# Reading a Binder Interface on SRP19, Edit by Edit

The surface this binder covers is a mixed one: lysines and arginines give it positive charge, while tyrosine, tryptophan, histidine and proline offer flat or greasy places to rest against. It belongs to the signal recognition particle 19 kDa protein from Methanomicrobiaceae, part of the machinery that directs new proteins to membranes. The binder is a 73-residue minibinder.

No laboratory measurements stand behind what follows; the structures and the binding effects are all computational predictions. Whether any of these designs really binds is unknown.

Target sequence: MKKELVIYPCYFDQKLKRSEGRRVPKDLAVQSPDLNLIVSAVKKAGLNPVVEEKSHPAFWLEKKGRVRVKYLGPKEELLKKIAAGIGAK

Starting design: SRRMRRLLKRNRAEVDALIAELGITEEHKDVNEMVNDWFEAAEEAIEQDDEADLRLPNRSFRPLVEHIRAAAQ

Predicted starting complex, target first:
């Protein structure tokens, strides 16, 4: 069975503390991450993103959405790959 | 993991008790939607075996409690 992981935009937000939802170092984070950046970075990693309208509960009113990705490795590894793809552009 | 299931069970019990205490009904649509979103996100984090993401919903739990209390007034 393939493991599905959910990726929220807040994971990459440089203005957030880790306790507020950021999950990558600030050097790898971006200002005001949006779903399109995540989708593009996931595709660059050779993976298939599925966009969902459901938002992280901590940011419920902002309606930022999320991306579901089938990935067999650790989630932290995937987050670093996505962050690198966002920053490489 | 056992720790993640324990945390989810504790949070559910707290919300259920608060809803019963305050008489929250299905007519409180905003409250019910927010509660559903909270626990769907928590269940998703458990399915992913992602304790860090489970803690994010738990850290935002106080705003949820505050909304439930406000709706009862």
């Amino acid at each position: 069975m393939k493991k599905e992981l959910v990726i929220y935009p807040c994971y990459f937000d440089q203005k957030l503390k880790r306790s507020e939802g950021r999950r990558v170092p600030k050097d790898l984070a971006v200002q005001s991450p949006d779903l399109n950046l995540i989708v593009s970075a996931v595709k660059k990693a050779g993976l298939n993103p599925v966009v969902e309208e459901k938002s992280h509960p901590a940011f419920w009113l902002e309606k930022k959405g999320r991306v579901r990705v089938k990935y067999l490795g650790p989630k932290e590894e995937l987050l670093k790959k996505i962050a690198a793809g966002i920053g490489a552009k | 993991s056992r720790r993640m299931r324990r945390l989810l069970k504790r949070n559910r019990a707290e919300v259920d008790a608060l809803i019963a205490e305050l008489g929250i009904t299905e007519e409180h649509k905003d409250v019910n939607e927010m509660v559903n979103d909270w626990f769907e996100a928590a269940e998703e984090a458990i399915e992913q075996d992602d304790e860090a993401d489970l803690r994010l919903p738990n850290r935002s739990f106080r705003p949820l409690v505050e909304h439930i209390r406000a709706a009862a007034q």

In the starting model, the binder's second helix and the loop after it do most of the work. W38 and A41 rest on the target's P57, E40 pairs with K54, and E44 pairs with R68. Q48 reaches V6 and K75, D50 pairs with R23 and K75, and D53, on the third helix, meets Y11. Each design below is made from the best design so far.

## E44W

Problem: E44 sits on helix 2, against the target's V6 and in a salt bridge with R68. Can a large aromatic side chain do better there?

Solution: E44W is predicted to weaken binding, so glutamate stays. The model gives no reliable placement for W44, so its new contacts are unknown. A likely reason is size: tryptophan is much bulkier than the side chain it replaces.

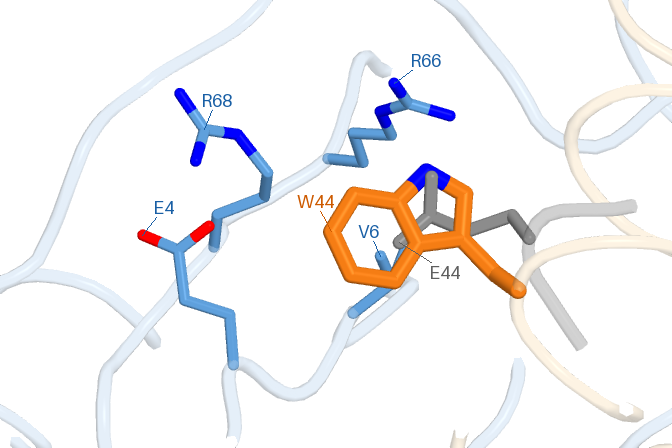
E44W, with the old side chain in gray, the new one in orange and target residues E4, V6, R66 and R68 in blue. These views use one predicted model apiece and draw its polar contacts as dashes; the text goes by what most predictions agree on, which may be fewer bonds.

## D50F

Problem: D50 lies in the loop after helix 2, where it forms salt bridges with the target's R23 and K75. What happens if phenylalanine takes its place?

Solution: D50F is far inferior by the score, and the edit is dropped. The new pose is too uncertain to read, but the old contacts suggest why: phenylalanine has no negative charge to offer two positively charged partners.

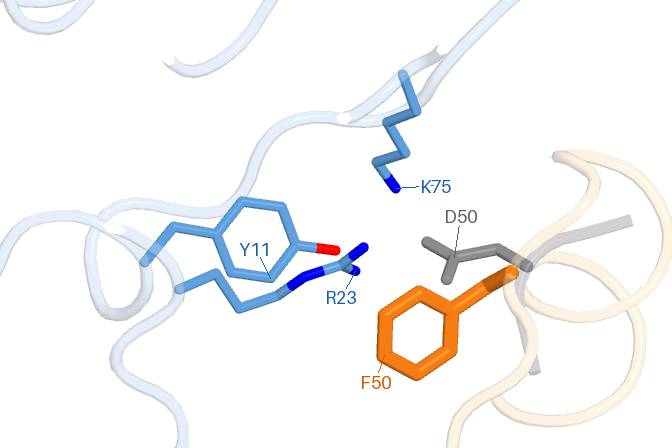
D50F, laid onto the earlier design's pose, with target residues Y11, R23 and K75.

## R10K/D53N

Problem: R10, on helix 1, has no lasting contact with the target. D53, on helix 3, hydrogen-bonds to Y11 and rests against it. Can lysine and asparagine replace them?

Solution: R10K/D53N is less likely to bind, by the model, and neither edit is kept. No trustworthy pose shows what changes. D53 is the one at the interface, and losing its negative charge may matter, but this design does not separate the two edits.

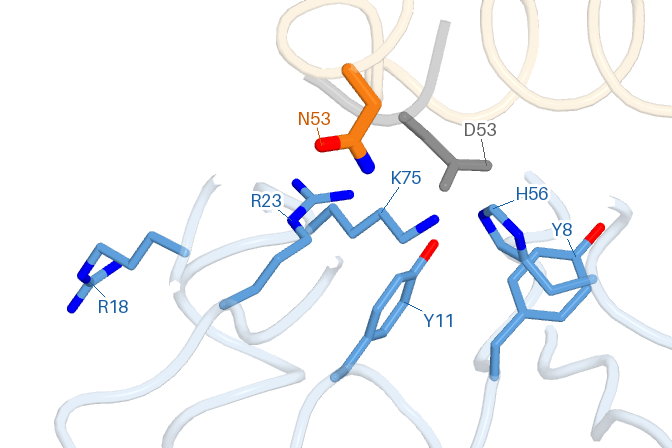
D53N, laid onto the earlier design's pose, with target residues Y8, Y11, R18, R23, H56 and K75.

## D37L/A41L

Problem: D37 and A41 are one turn apart on helix 2. D37 only grazes the target's P57, while A41 sits against it. Does more greasy surface help here?

Solution: The pair D37L/A41L is predicted to be deleterious, and the best design so far is unchanged. The modelled complex is not dependable enough to list new contacts. Leucine is larger than alanine, so crowding beside P57 is one possible cause; the share of each edit is unknown.

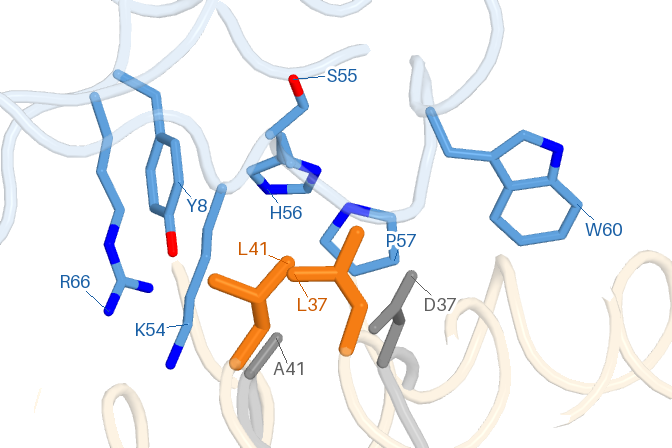
D37L and A41L, with target residues Y8, K54, S55, H56, P57, W60 and R66.

## P57L

Problem: The binder has its own P57, on helix 3, with no steady contact to the target. Can leucine make use of the position?

Solution: P57L is predicted to strengthen binding and is carried forward. L57 now rests on the target's H56 and P57, plausibly because leucine offers a greasy side chain that suits them. Nearby, L56 gains contact with E20 and A58, and E44 gains a salt bridge with R66. Q48 loses its backbone hydrogen bond to K3.

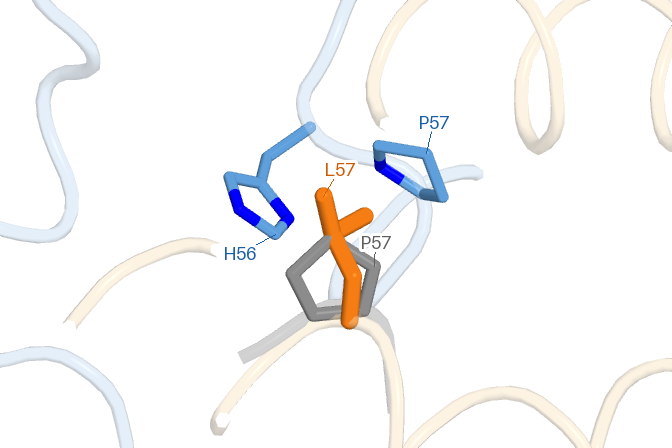
P57L, with target residues H56 and P57.

## D50E/A52E

Problem: D50 still faces R23 and K75, and A52, at the start of helix 3, sits against R23. Would a longer acid at 50 and a new acid at 52 suit these positive residues?

Solution: By the score, D50E/A52E is far inferior, and both edits are left out. The prediction does not settle on a pose. Since the added charge should itself suit R23, the extra length of the side chains is a more likely problem, though which edit is to blame stays open.

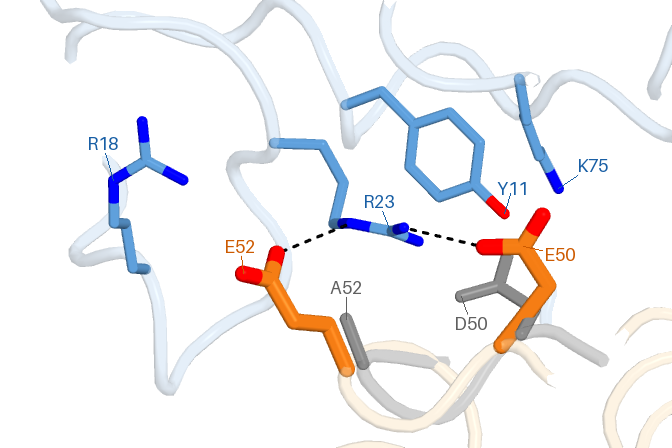
D50E and A52E, with target residues Y11, R18, R23 and K75.

## Q48E/H67R

Problem: Q48, near the end of helix 2, touches L5 and V6 and hydrogen-bonds to K75 and to the backbone of V6. H67, far along helix 3, has no steady target contact. What do glutamate and arginine bring?

Solution: Q48E/H67R is more likely to bind, by the model, and both edits join the best design so far. E48 keeps the hydrogen bond to V6's backbone and forms a salt bridge with K75, a natural match of opposite charges. R67 still finds no lasting partner, so E48 is the likelier source of the gain, but the pair is not tested apart.

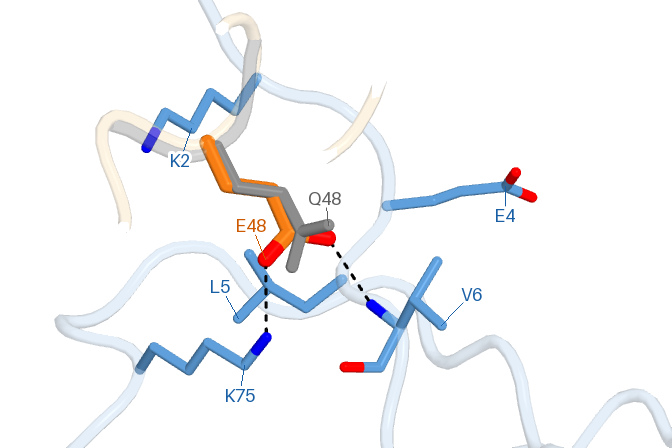
Q48E, with target residues K2, E4, L5, V6 and K75.

## R10K

Problem: R10K returns, this time alone. Does swapping one positive side chain for another matter on helix 1?

Solution: The edit is predicted to be neutral, and R10 is kept. Neither side chain has a steady target contact, which fits the result. It also hints that D53N did the harm in the earlier pair, although the surrounding design has since changed.

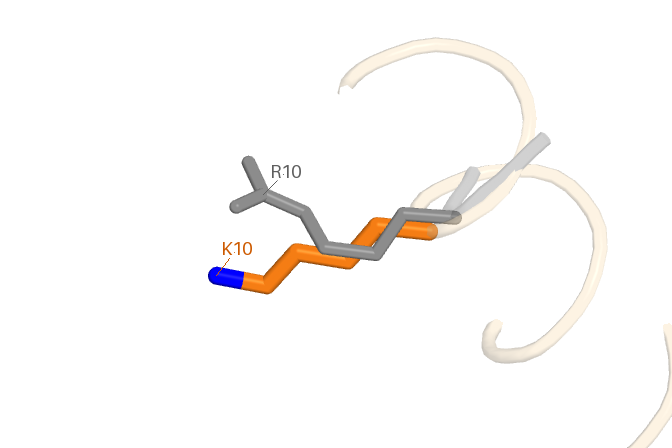
R10K, with no target residue close enough to be drawn.

## D37I/D53Q

Problem: In the current model D37 hydrogen-bonds to the target's W60, and D53 hydrogen-bonds to Y11 and H56. Can isoleucine and glutamine stand in?

Solution: D37I/D53Q is predicted to weaken binding strongly, and neither edit is adopted. I37 moves to K54 and P57, while Q53 keeps H56 but loses Y11. E40 also loses its salt bridge with K54. New salt bridges from E44 to K75 and E48 to R23 do not make up for this. Isoleucine cannot hydrogen-bond through its side chain, which may be part of the cost.

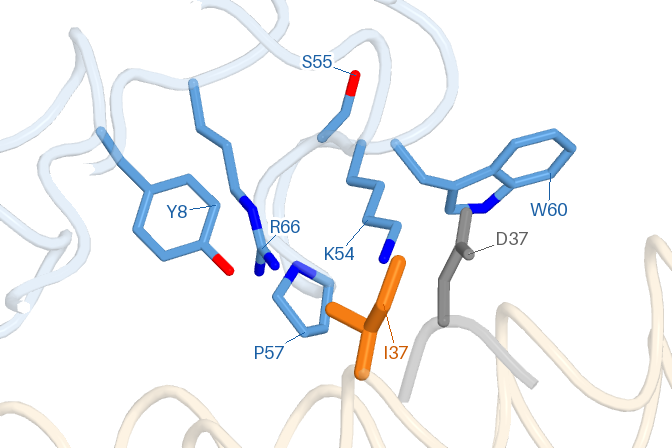
D37I, with target residues Y8, K54, S55, P57, W60 and R66.

## E48S/L56Y

Problem: E48 pairs with K75, and L56, on helix 3, rests on E20, H56 and A58. What if serine and tyrosine replace them?

Solution: E48S/L56Y is far less likely to bind, by the model, so both originals remain. There is no pose firm enough to interpret. Serine lacks the charge that pairs with K75, a plausible loss, but tyrosine's part cannot be told apart.

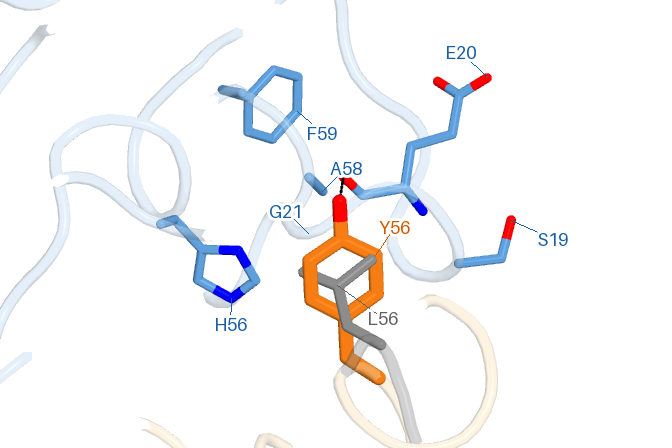
L56Y, with target residues S19, E20, G21, H56, A58 and F59.

## D49N/L56E

Problem: D49, in the loop, touches nothing steadily, while L56 is buried against E20, H56 and A58. Can position 56 carry an acid?

Solution: D49N/L56E is predicted to be strongly deleterious, and the best design so far stands. E56 makes only faint contact with S19, E20, G21 and H56, and the binder's L57 and S60 lose their hold on H56 and A58. A negative side chain beside the target's own E20 is a likely source of trouble. N49 remains without contacts.

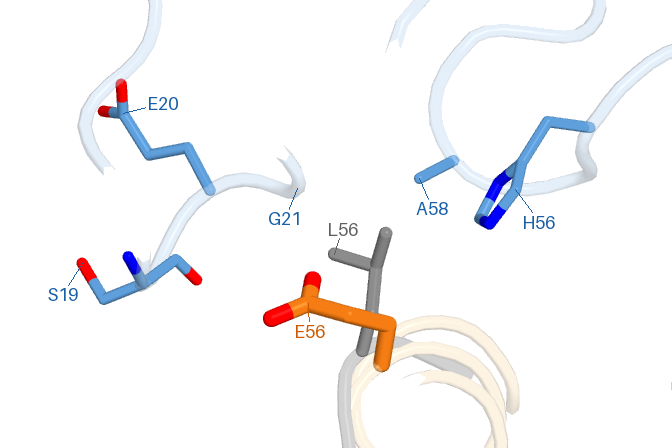
L56E, with target residues S19, E20, G21, H56 and A58.

## T25P

Problem: T25 sits in the loop between helices 1 and 2, with no steady target contact. Does proline there change anything?

Solution: T25P leaves predicted binding about the same, and threonine is retained. P25 has no target contact either, so little direct effect is expected.

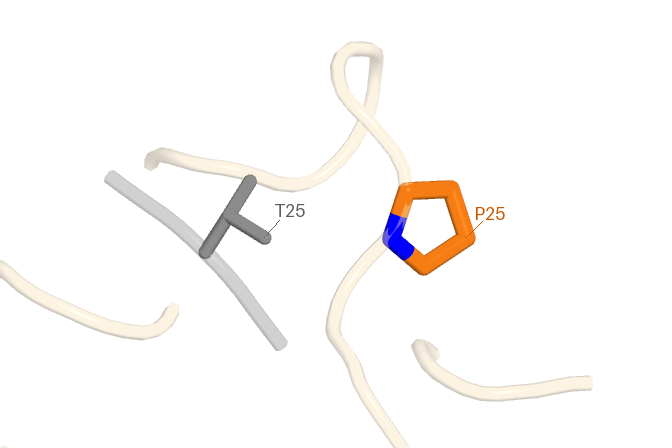
T25P, with the old binder laid onto the new pose and no target residue close enough to be drawn.

## D37V/R59N

Problem: D37 hydrogen-bonds to W60, and R59, on helix 3, hydrogen-bonds to the backbone of S19. Can two smaller side chains replace them?

Solution: D37V/R59N is inferior by the score, and is not carried on. V37 touches P57 and W60 but, having no polar group, gives up the hydrogen bond. N59 only brushes S19. E40 and D53 also lose contact with K54 and Y11, so the cost cannot be pinned on one edit.

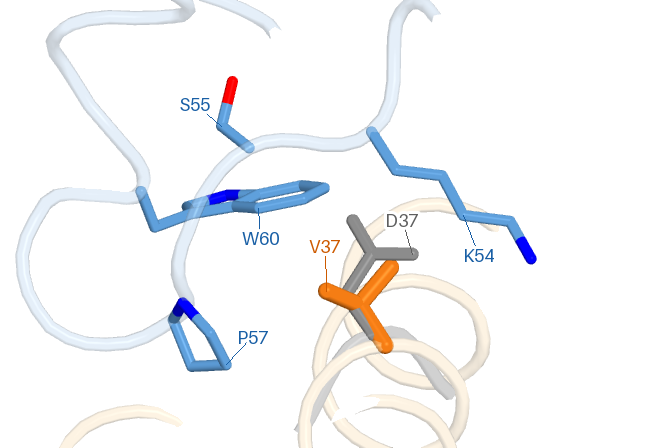
D37V, with target residues K54, S55, P57 and W60.

## D49E/R59Q

Problem: D49 is free of target contacts, and R59 holds S19's backbone. How much does that hydrogen bond count?

Solution: D49E/R59Q is predicted to be neutral, and the best design so far keeps D49 and R59. Q59 merely skims S19, and E49 touches nothing steadily. The hydrogen bond from R59 therefore seems to add little, unless the other edit hides its loss.

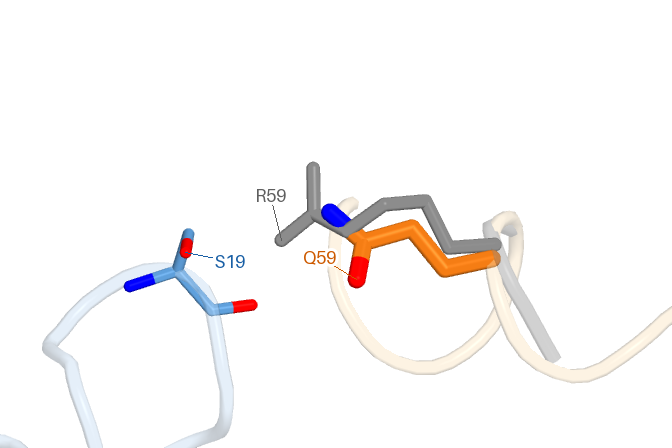
R59Q, with target residue S19.

## E33K/R59F

Problem: E33, on helix 2, rests on the target's W60. Can lysine do the same, with phenylalanine at 59?

Solution: The model expects E33K/R59F to weaken binding, and both edits are set aside. K33 still rests on W60, but its positive charge lies near the target's K63, a possible source of repulsion. F59 has little contact with S19, and D53 no longer rests on Y11. The two edits are not separated.

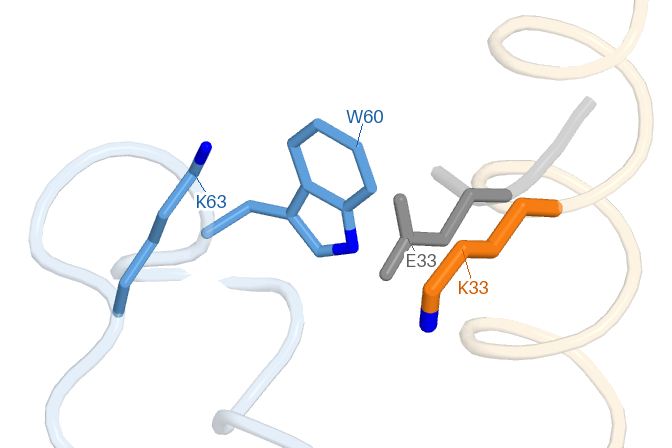
E33K, with target residues W60 and K63.

## L56V

Problem: L56 rests on E20, H56 and A58. Is a slightly smaller greasy side chain enough?

Solution: L56V scores about level with the best design so far, and leucine stays. V56 keeps E20 and H56 and loses only A58. Both side chains are compact and greasy, which may be what counts.

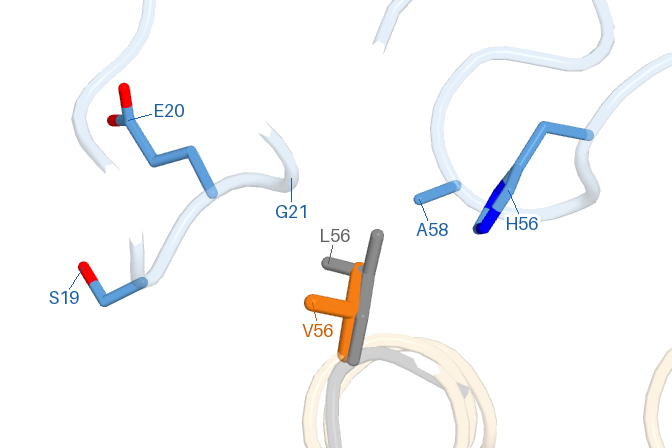
L56V, with target residues S19, E20, G21, H56 and A58.

## L57Y

Problem: L57 rests on the target's H56 and P57. Can tyrosine keep that and add a polar contact?

Solution: L57Y is predicted to weaken binding by a wide margin, and is rejected. Yet Y57 keeps both contacts and adds a hydrogen bond to Y8, while D53 gains a salt bridge with R23. E40 loses contact with K54, and D53 loses its hydrogen bond to H56. These changes hardly explain so large a drop; tyrosine's bulk may be a strain they do not show.

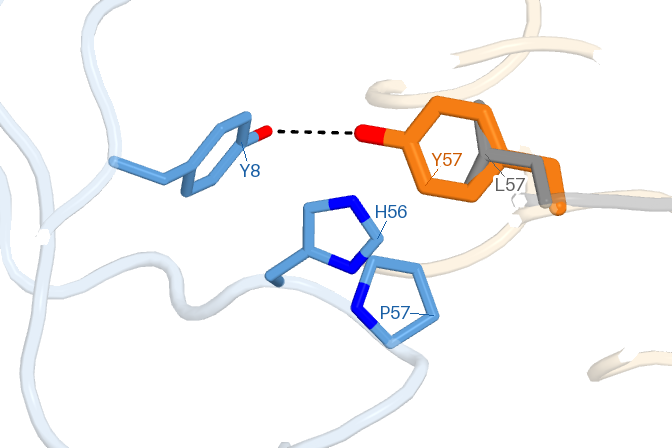
L57Y, with target residues Y8, H56 and P57.

## E48S/D50L

Problem: E48 and D50 both pair with K75, and D50 also with R23. Can the interface do without both charges?

Solution: E48S/D50L is far inferior by the score, and both acids are kept. S48 and L50 still touch K75, and L50 touches R23, but the salt bridges are gone. E44 also gives up its pairing with R66 and R68. Lost charge pairing is the plain inference, shared between the edits.

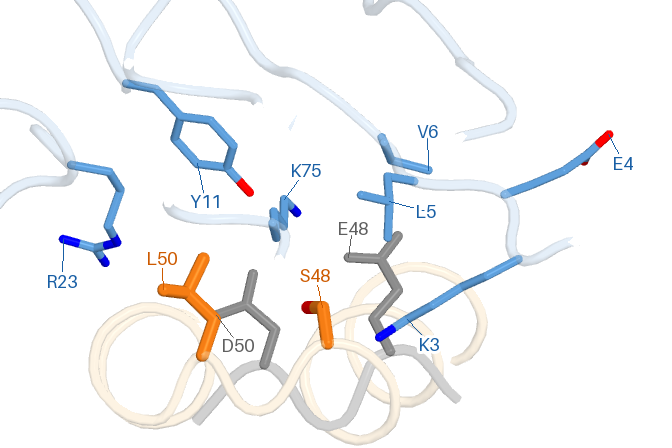
E48S and D50L, with target residues K3, E4, L5, V6, Y11, R23 and K75.

## E44Q/D49Q

Problem: E44 now forms salt bridges with R66 and R68, while D49 has no steady contact. Can uncharged glutamine serve at both positions?

Solution: E44Q/D49Q is predicted to be beneficial, and both edits are taken up. Q44 gives up the two salt bridges, but hydrogen-bonds to the backbone of E4 and rests on V6. Removing a negative charge close to the target's E4 may help. Q49 still touches nothing steadily, so position 44 is the likelier contributor, though the pair is untested apart.

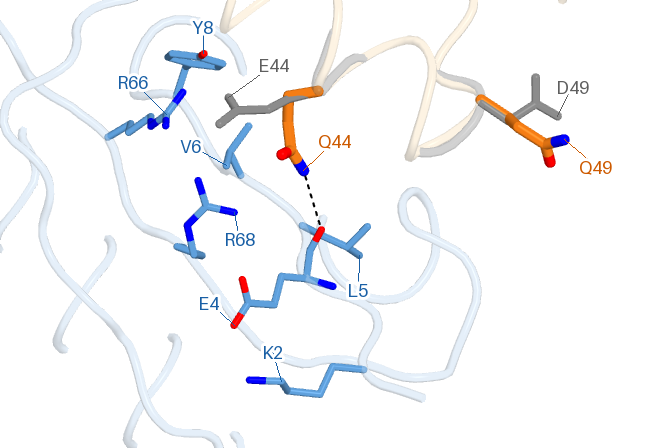
E44Q and D49Q, with target residues K2, E4, L5, V6, Y8, R66 and R68.

## The overall best design

The last design is the overall best, and is predicted to be far superior to the start. It carries E44Q, Q48E, D49Q, P57L and H67R.

Final design: SRRMRRLLKRNRAEVDALIAELGITEEHKDVNEMVNDWFEAAEQAIEEQDEADLRLLNRSFRPLVERIRAAAQ

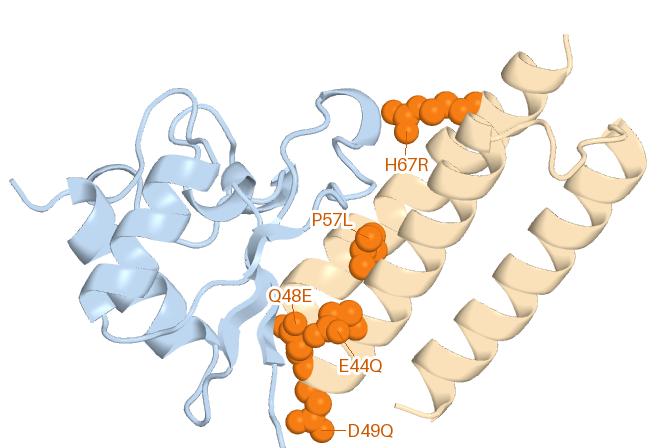
The whole final complex, with the target in pale blue, the binder in pale orange and the side chains that differ from the start as orange spheres.

## What this target wants from a binder

The predictions favor acids facing the target's positive patch. D50 pairs with R23 and K75, and every replacement tried there falls far behind, although only phenylalanine is tested alone. E48 pairs with K75; it arrives in a winning pair, and serine appears only in losing ones. E40 pairs with R66 and R68 in the final model. Not every acid earns its place, however: at 44, near E4 and V6, glutamine looks better than glutamate, and tryptophan looks worse.

Around H56, P57 and A58, the predictions favor compact, greasy side chains. Leucine at 57 improves on proline, while tyrosine is much worse. At 56, leucine and valine are about equal, and tyrosine and glutamate occur only in designs that fall far behind.

D37 and D53 are best left as aspartate, with some doubt, since their replacements were always tested in company. R59 appears more tolerant, as glutamine there costs nothing visible. Positions 10 and 25 make no steady contact and accept the changes tried.

What to avoid, then, is bulk where a slim side chain already fits, the loss of an acid that faces lysine or arginine, and an acid set beside the target's own E20. A new contact is not proof of a gain: L57Y adds a hydrogen bond and a salt bridge, and is still predicted to bind far less well.